# Mutating a minibinder against a bacterial response regulator

The target is a bacterial response regulator, possibly just one domain of the protein.

Target sequence: MRKSKQRTVLVVDDEEFIGSILKRMLESVGHSVVVCSSSVEALAVSRTVEPELVISDFNLPGYQDGVDLCLAIRQAANRNVPAIIISGQTNNARKSQQNGFAFLGKPLKKMQLLNLVDNCLNYSAPVG

Starting binder: MSLKEIIKERLEERRKRKKYSSDDQEWADFYDDFIDILEKYVVKLKGNEMSKEDAVSDVEKYIKELYPEFGEDFLDFAKDIFEEFEN

This is the structural model for those sequences.
């Protein structure tokens, strides 16, 4: 019987139904999930929720992409907050990885997502 | 019979007609998610909380982003469900 430590995950996607699907997938393995639909909302929420992982679509409304958001959350938290960037455009993997974030291409596979989440949460060690 | 049970029965009939294996993990994941989404949207349609056009658009995006292998077969299924149960 697999028993993962429950973690708080922030999901950011401007399409409400996609966010709710991701929430369901993550909750199926015991994580606590908060869903936000914009970078402004996500940054504000991250200050109170203090997520242990951020999963963000690369394409968000406004001028910030998902990498910019996750960098802002990391800076605001003053700690290494791991993140997974989701995109249908594989060229966005480079920007994500150059900033220390994991990348997951669309279409999303449930087990691929859950494995990457587990890796991010288990191998994310703070420096300091 | 609940709406969710009706959707389940009809989705299983469509799976068999389209010859998808019930043992396929991607089908199993799709099956659970799709039923829940359709039930939620029927409730929203009955409550006039969204248009049928918006519901169809959302389902199309969901399939394209998460389960593109199931394509138009199940978009048509969703349209049929919404048409029958929206009122």
């Amino acid at each position: 019987m697999r028993k993962s430590k429950q973690r708080t995950v922030l999901v950011v996607d401007d399409e409400e139904f996609i966010g709710s699907i991701l929430k369901r997938m993550l909750e199926s393995v015991g994580h606590s999930v908060v869903v936000c639909s914009s970078s402004v909302e996500a940054l504000a929420v991250s200050r109170t929720v203090e997520p242990e992982l951020v999963i963000s679509d690369f394409n968000l409304p406004g001028y910030q992409d998902g990498v910019d958001l996750c960098l802002a959350i990391r800076q605001a938290a003053n700690r290494n907050v791991p993140a997974i960037i989701i995109s249908g455009q594989t060229n966005n993997a480079r920007k994500s990885q150059q900033n220390g974030f994991a990348f997951l291409g669309k279409p999303l596979k449930k087990m691929q997502l859950l494995n990457l989440v587990d890796n991010c949460l288990n191998y994310s060690a703070p420096v300091g | 019979m609940s709406l969710k049970e009706i959707i389940k029965e009809r989705l299983e009939e469509r799976r068999k007609r389209k010859k998808y294996s019930s043992d396929d993990q991607e089908w199993a994941d799709f099956y659970d998610d799709f039923i829940d989404i359709l039930e939620k949207y029927v409730v929203k349609l009955k409550g006039n909380e969204m248009s049928k056009e918006d519901a169809v658009s959302d389902v199309e995006k969901y399939i394209k982003e998460l389960y593109p292998e199931f394509g138009e077969d199940f978009l048509d299924f969703a349209k049929d469900i919404f048409e029958e149960f929206e009122n």

All structures and binding outcomes here are computational estimates, and none has been measured.

## The binder's second and third helices

What does E26Y do in the binder's helix 2? The starting design has no reliable docked position, so Glu26 has no known partner. Computed binding goes down. The tyrosine design is equally hard to place, leaving no contacts to explain the loss.

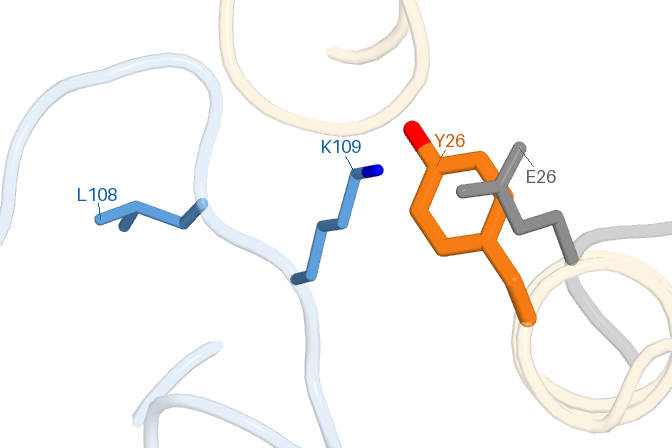
E26Y near the target's Leu108 and Lys109, with the old side chain gray, the new one orange and target residues blue. Only one of the repeated predictions is pictured each time, with dashes for its possible hydrogen bonds; some don't hold up in repeat predictions, and the text doesn't count them.

What about two tryptophans, D29W in helix 2 and L66W in helix 3? Neither Asp29 nor Leu66 has dependable contacts. The pair is predicted to be neutral and the docking stays uncertain, so the starting design remains the running best.

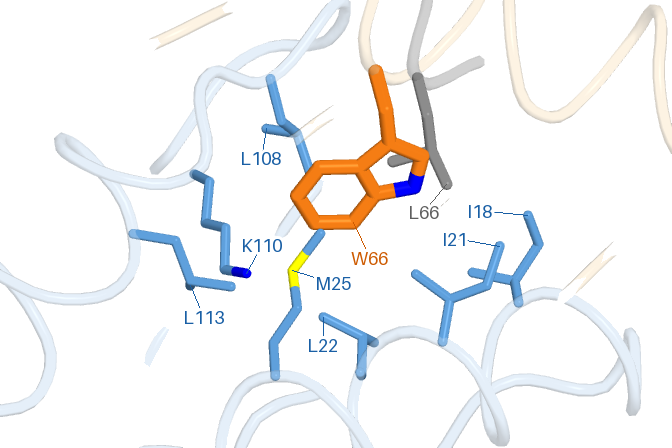
L66W with target residues including Ile18, Ile21, Met25 and Leu108.

How does P68G fare in the loop after helix 3? The binder's Pro68 has no established partner. The mutation is predicted to destabilize the complex. Glycine may loosen a loop that proline stiffens, but no trustworthy pose is available to check this.

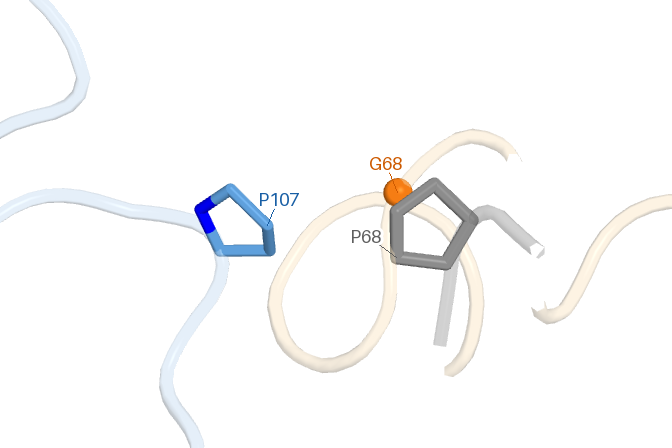
P68G beside the target's Pro107.

What happens when K61Y and Y62K swap neighbors in helix 3? Contacts for the binder's Lys61 and Tyr62 are unknown. The swap is expected to reduce affinity. The model still cannot place the binder, so the cause is unclear.

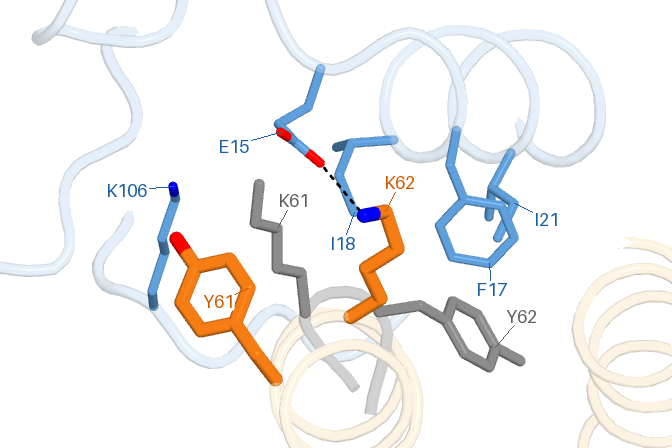
K61Y and Y62K near the target's Glu15, Phe17, Ile18, Ile21 and Lys106.

And L66Y with Y67F, at the end of helix 3? The binder's Leu66 and Tyr67 also lack assigned partners. The result is a predicted loss, again with no settled pose to account for it.

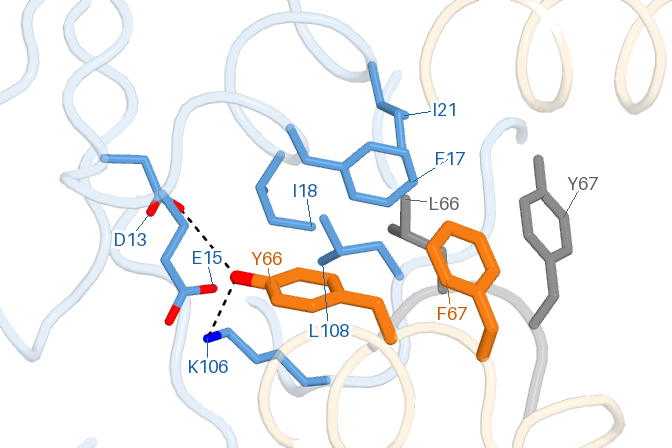
L66Y and Y67F with target residues including Phe17, Ile18, Ile21 and Leu108.

What does I37M do in helix 2? The binder's Ile37 has no reliable contacts. Computed binding goes up, and this design becomes the running best. The complex now has a credible pose, with Met37 against the target's Phe17. Flexible, unbranched methionine probably fits the aromatic ring more easily than isoleucine does.

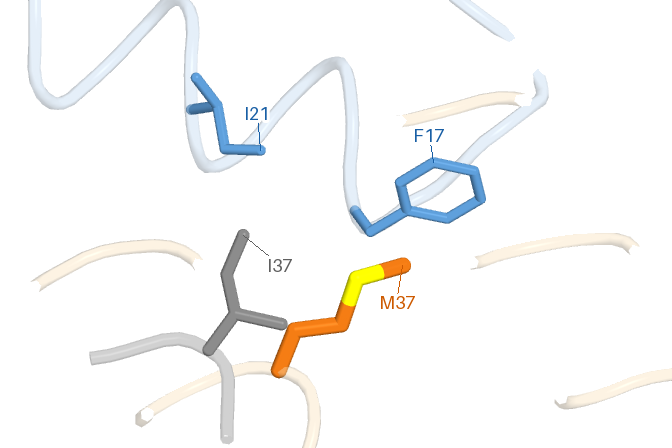
I37M with the target's Phe17 and Ile21.

## Around the target's Phe17 and Leu108

What follows from K61N with E69V? The binder's Lys61 lies against the target's Phe17 and forms a salt bridge with its Glu15, while the binder's loop residue Glu69 pairs with the target's Lys109. The mutations are predicted to be deleterious, and the pose becomes uncertain. Neither replacement is charged, so lost salt bridges are a plausible cause.

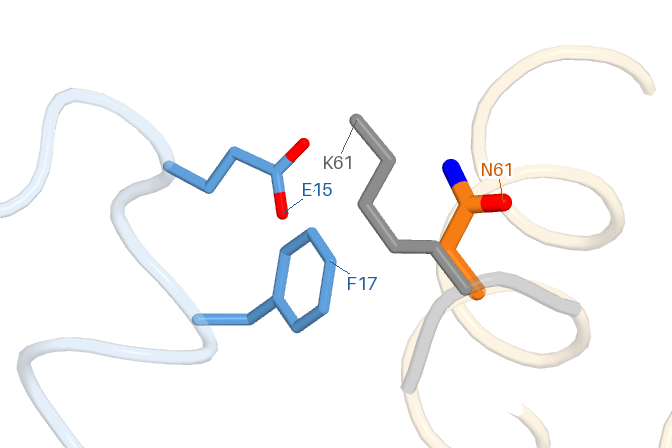
K61N beside the target's Glu15 and Phe17.

How do E65I and L66M fare together in helix 3? The binder's Glu65 forms a salt bridge with the target's Lys106 and a backbone hydrogen bond with its Leu108. The binder's Leu66 rests on the target's Ile18, Ile21 and Leu108. Computed binding drops sharply. With no dependable pose left, neither mutation can be singled out.

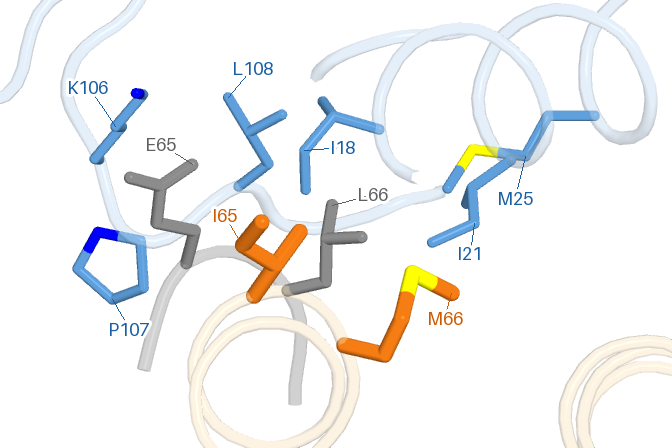
E65I and L66M with target residues including Ile18, Ile21, Lys106 and Leu108.

What if E65I comes with Y62V instead? The binder's Tyr62 sits against the target's Phe17 and Ile21, and Glu65 has the contacts just described. This pair is expected to enhance affinity and is carried forward. Ile65 keeps the backbone hydrogen bond and packs against the target's Ile18, Lys106 and Leu108. Val62 only grazes the target, but the binder's Lys40 and Tyr41 now reach the target's Phe17. Removing the bulky tyrosine may let both helices settle closer.

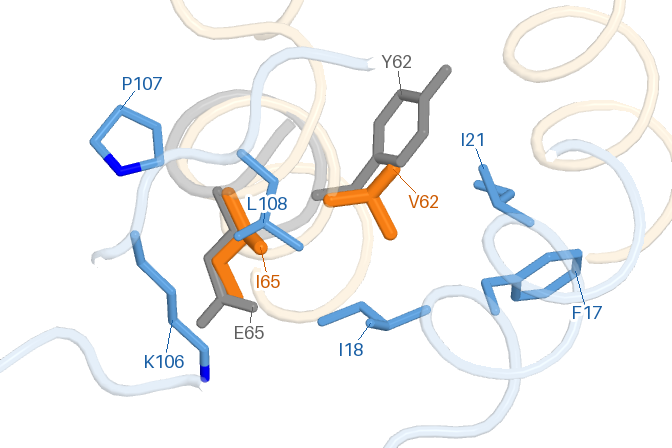
E65I and Y62V with target residues including Phe17, Ile18, Lys106 and Leu108.

What does M37P do? The binder's Met37 leans on the target's Phe17 from within helix 2. A large predicted loss follows, and the binder can no longer be placed reliably. Proline lacks methionine's reach and cannot donate a backbone hydrogen bond, so it probably distorts the helix too.

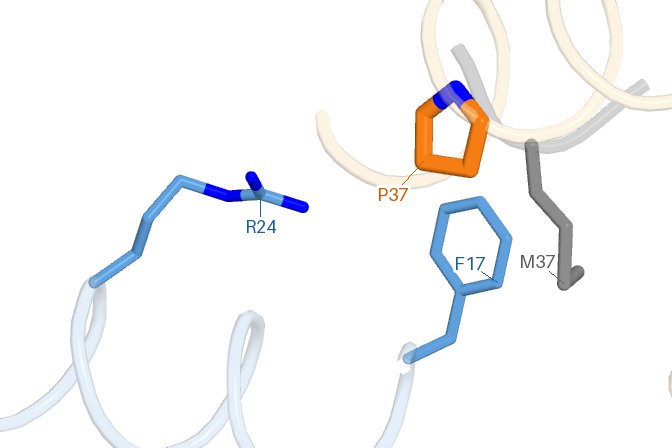
M37P, overlaid on the earlier design's pose, with the target's Phe17 and Arg24.

What about K40V with L66M? The binder's Lys40 touches the target's Phe17, and its Leu66 touches the target's Ile18, Ile21 and Leu108. The pair is predicted to stabilize the complex, giving a new running best. Val40 stays on the ring, while Met66 keeps leucine's partners and adds the target's Leu22 and Met25. Fuller nonpolar packing may explain the gain, though the mutations are not separated. This design contains both E65I and L66M, so their earlier predicted loss evidently depends on the surrounding residues.

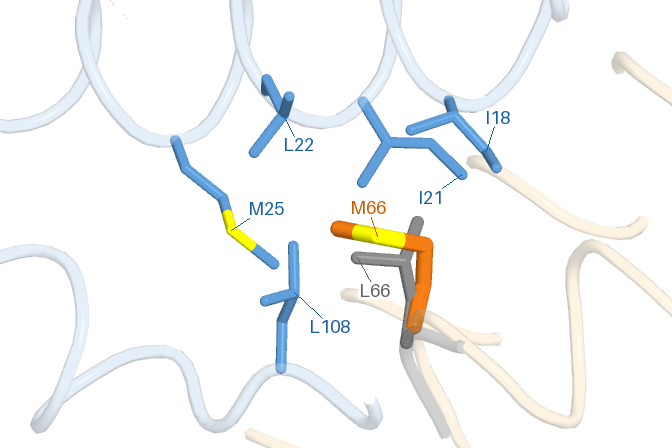
L66M among the target's Ile18, Ile21, Leu22, Met25 and Leu108.

## Helix 2 and the target's basic residues

How does D32I fare? The binder's Asp32 has no lasting contact with the target. The mutation is predicted to be beneficial and is kept. Ile32 merely brushes the target's Arg24, too light a contact to explain the gain.

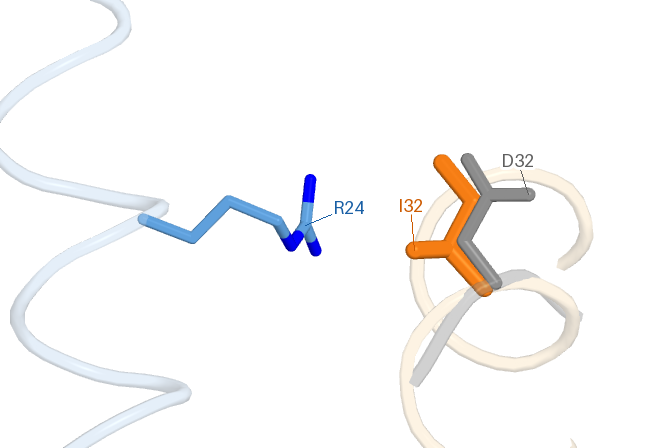
D32I near the target's Arg24.

What happens with the charge reversal D29R? The binder's Asp29 forms salt bridges with the target's Arg24 and Lys110. Affinity is expected to fall steeply, and the pose is no longer dependable. Arginine puts a positive charge beside two others, probably turning attraction into repulsion.

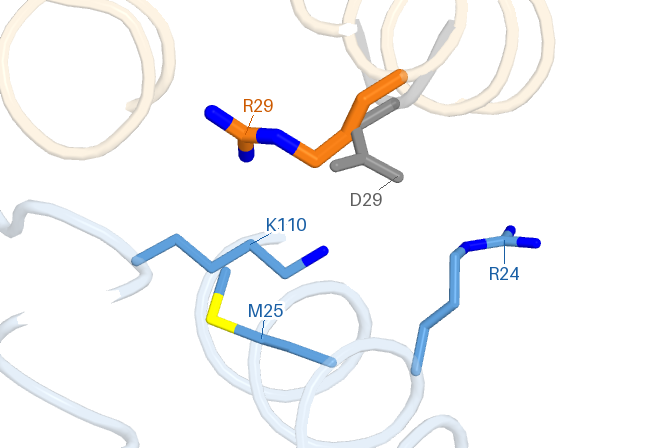
D29R with the target's Arg24, Met25 and Lys110.

What do Q25R and M37L do together? The binder's Gln25 lightly touches the target's Lys110, and its Met37 packs against the target's Phe17. They are predicted to destabilize the complex strongly. Leu37 still meets the ring, while Arg25 has no stable partner. Repulsion from the target's lysine, a poorer fit for leucine, or both could be responsible.

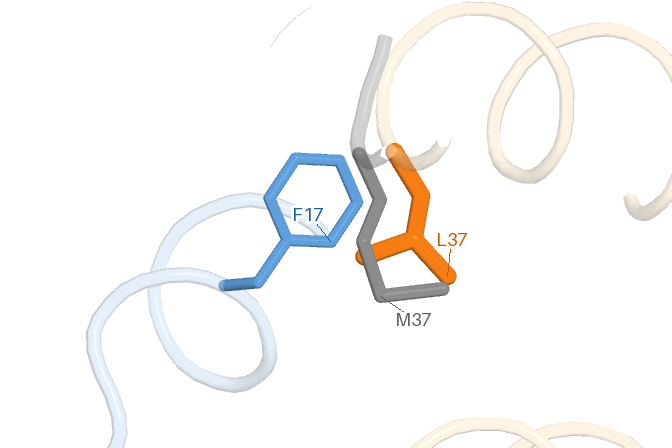
M37L beside the target's Phe17.

And Q25E with D36M? The binder's Gln25 only skims the target's Lys110, as its Asp36 does the target's Phe17. The result is a predicted gain, and this design becomes the running best. Glu25 forms a salt bridge with that lysine, and Met36 packs against the ring. Each side chain suits its partner's chemistry, so either or both may contribute.

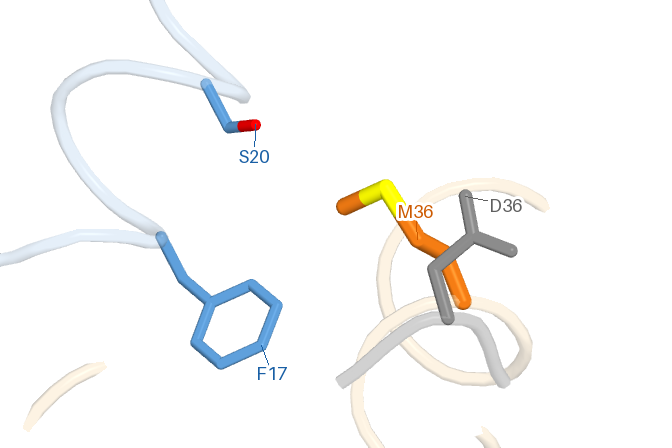
D36M with the target's Phe17 and Ser20.

What follows from E26R with P68K? The binder's Glu26 forms a salt bridge with the target's Lys109, and its Pro68 rests on the target's Pro107. Computed binding goes far down, and no reliable pose remains. The design adds positive charges near a lysine-rich stretch of the target and removes a rigid proline, and either could be costly.

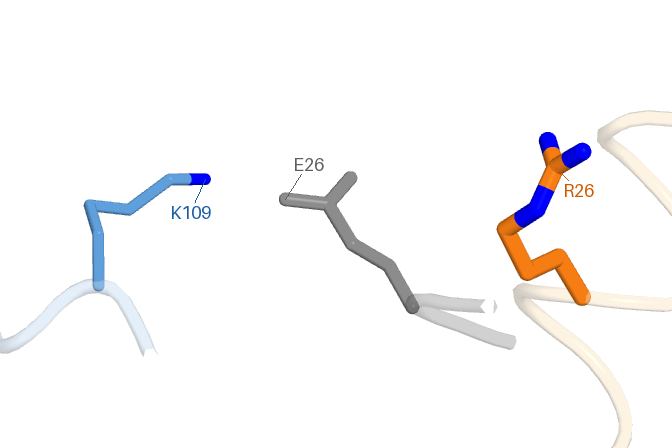
E26R, overlaid on the earlier design's pose, with the target's Lys109.

## The rim of the interface and beyond

What about K19G in a loop and S57K in helix 3? Neither Lys19 nor Ser57 of the binder makes sustained contact with the target. Computed binding is essentially unchanged, and the running best stands. The new residues make no steady contact either, which fits their lack of effect.

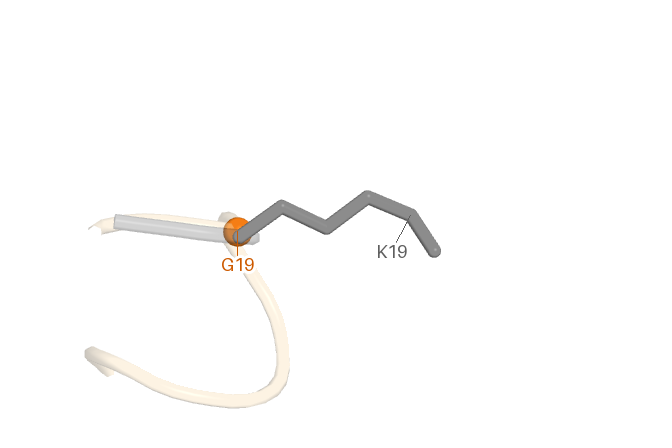
K19G, with no target residue close enough to draw.

How do I65L and E69R fare? The binder's Ile65 packs against the target's Ile18 and Lys106 and hydrogen-bonds to the backbone of its Leu108. The binder's Glu69 pairs with the target's Lys109. The mutations are expected to reduce affinity. Leu65 preserves isoleucine's contacts, but Arg69 finds no partner, and the binder's Glu26 also loses its bridge to that lysine. This points to the charge reversal, without isolating it.

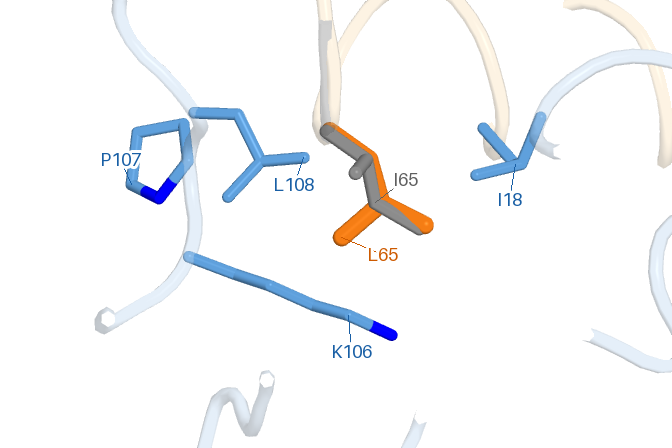
I65L with the target's Ile18, Lys106, Pro107 and Leu108.

What does A78I do in helix 4? The binder's Ala78 has no persistent target contact. The mutation is predicted to be deleterious. Ile78 does not engage the target either. Elsewhere, the binder's Val62 and Met66 pack against the target's Ile18 and Leu22 respectively, but the salt bridge from the binder's Lys44 to the target's Glu16 disappears. The larger side chain may shift the binder's helices.

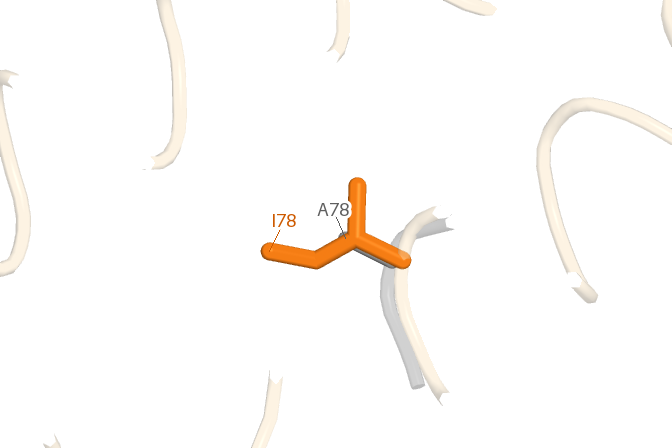
A78I, with no target residue close enough to draw.

## The whole interface

The best design overall carries Q25E, D32I, D36M, M37 in place of Ile37 (I37M), K40V, Y62V, E65I and L66M. It has a confidently modelled interface and is predicted to bind far better than the start.

Final binder: MSLKEIIKERLEERRKRKKYSSDDEEWADFYIDFIMMLEVYVVKLKGNEMSKEDAVSDVEKVIKIMYPEFGEDFLDFAKDIFEEFEN

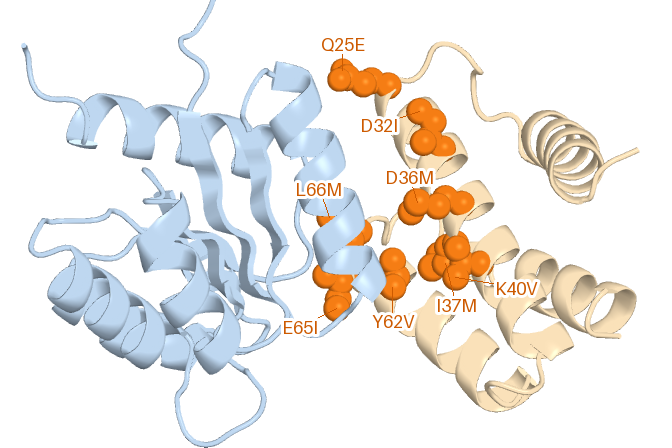
The final complex, with the target pale blue, the binder pale orange and side chains that differ from the start as orange spheres.

What does this target want from a binder? The predictions favor nonpolar side chains around its Phe17, supplied by the binder's Met36, Met37, Val40 and Tyr41. Methionine at 37 has the clearest support, since it produces a predicted gain on its own. The target's Ile18, Ile21, Met25 and Leu108 form an adjoining hydrophobic surface, covered by the binder's Ile65, Met66 and Tyr67, with a small residue at 62 alongside. Binder position 65 also makes a backbone hydrogen bond to the target's Leu108, and the binder's Pro68 meets the target's Pro107.

Around this core, the predictions favor complementary charges. Acidic binder residues at 25, 26, 29, 33 and 69 pair with the target's Arg24, Lys109 and Lys110, while the binder's Lys44 and Lys61 pair with the target's Glu16 and Glu15. They disfavor positive charge facing the target's basic residues, proline at binder position 37, and isoleucine in place of the binder's Ala78, even though that position lies outside the interface.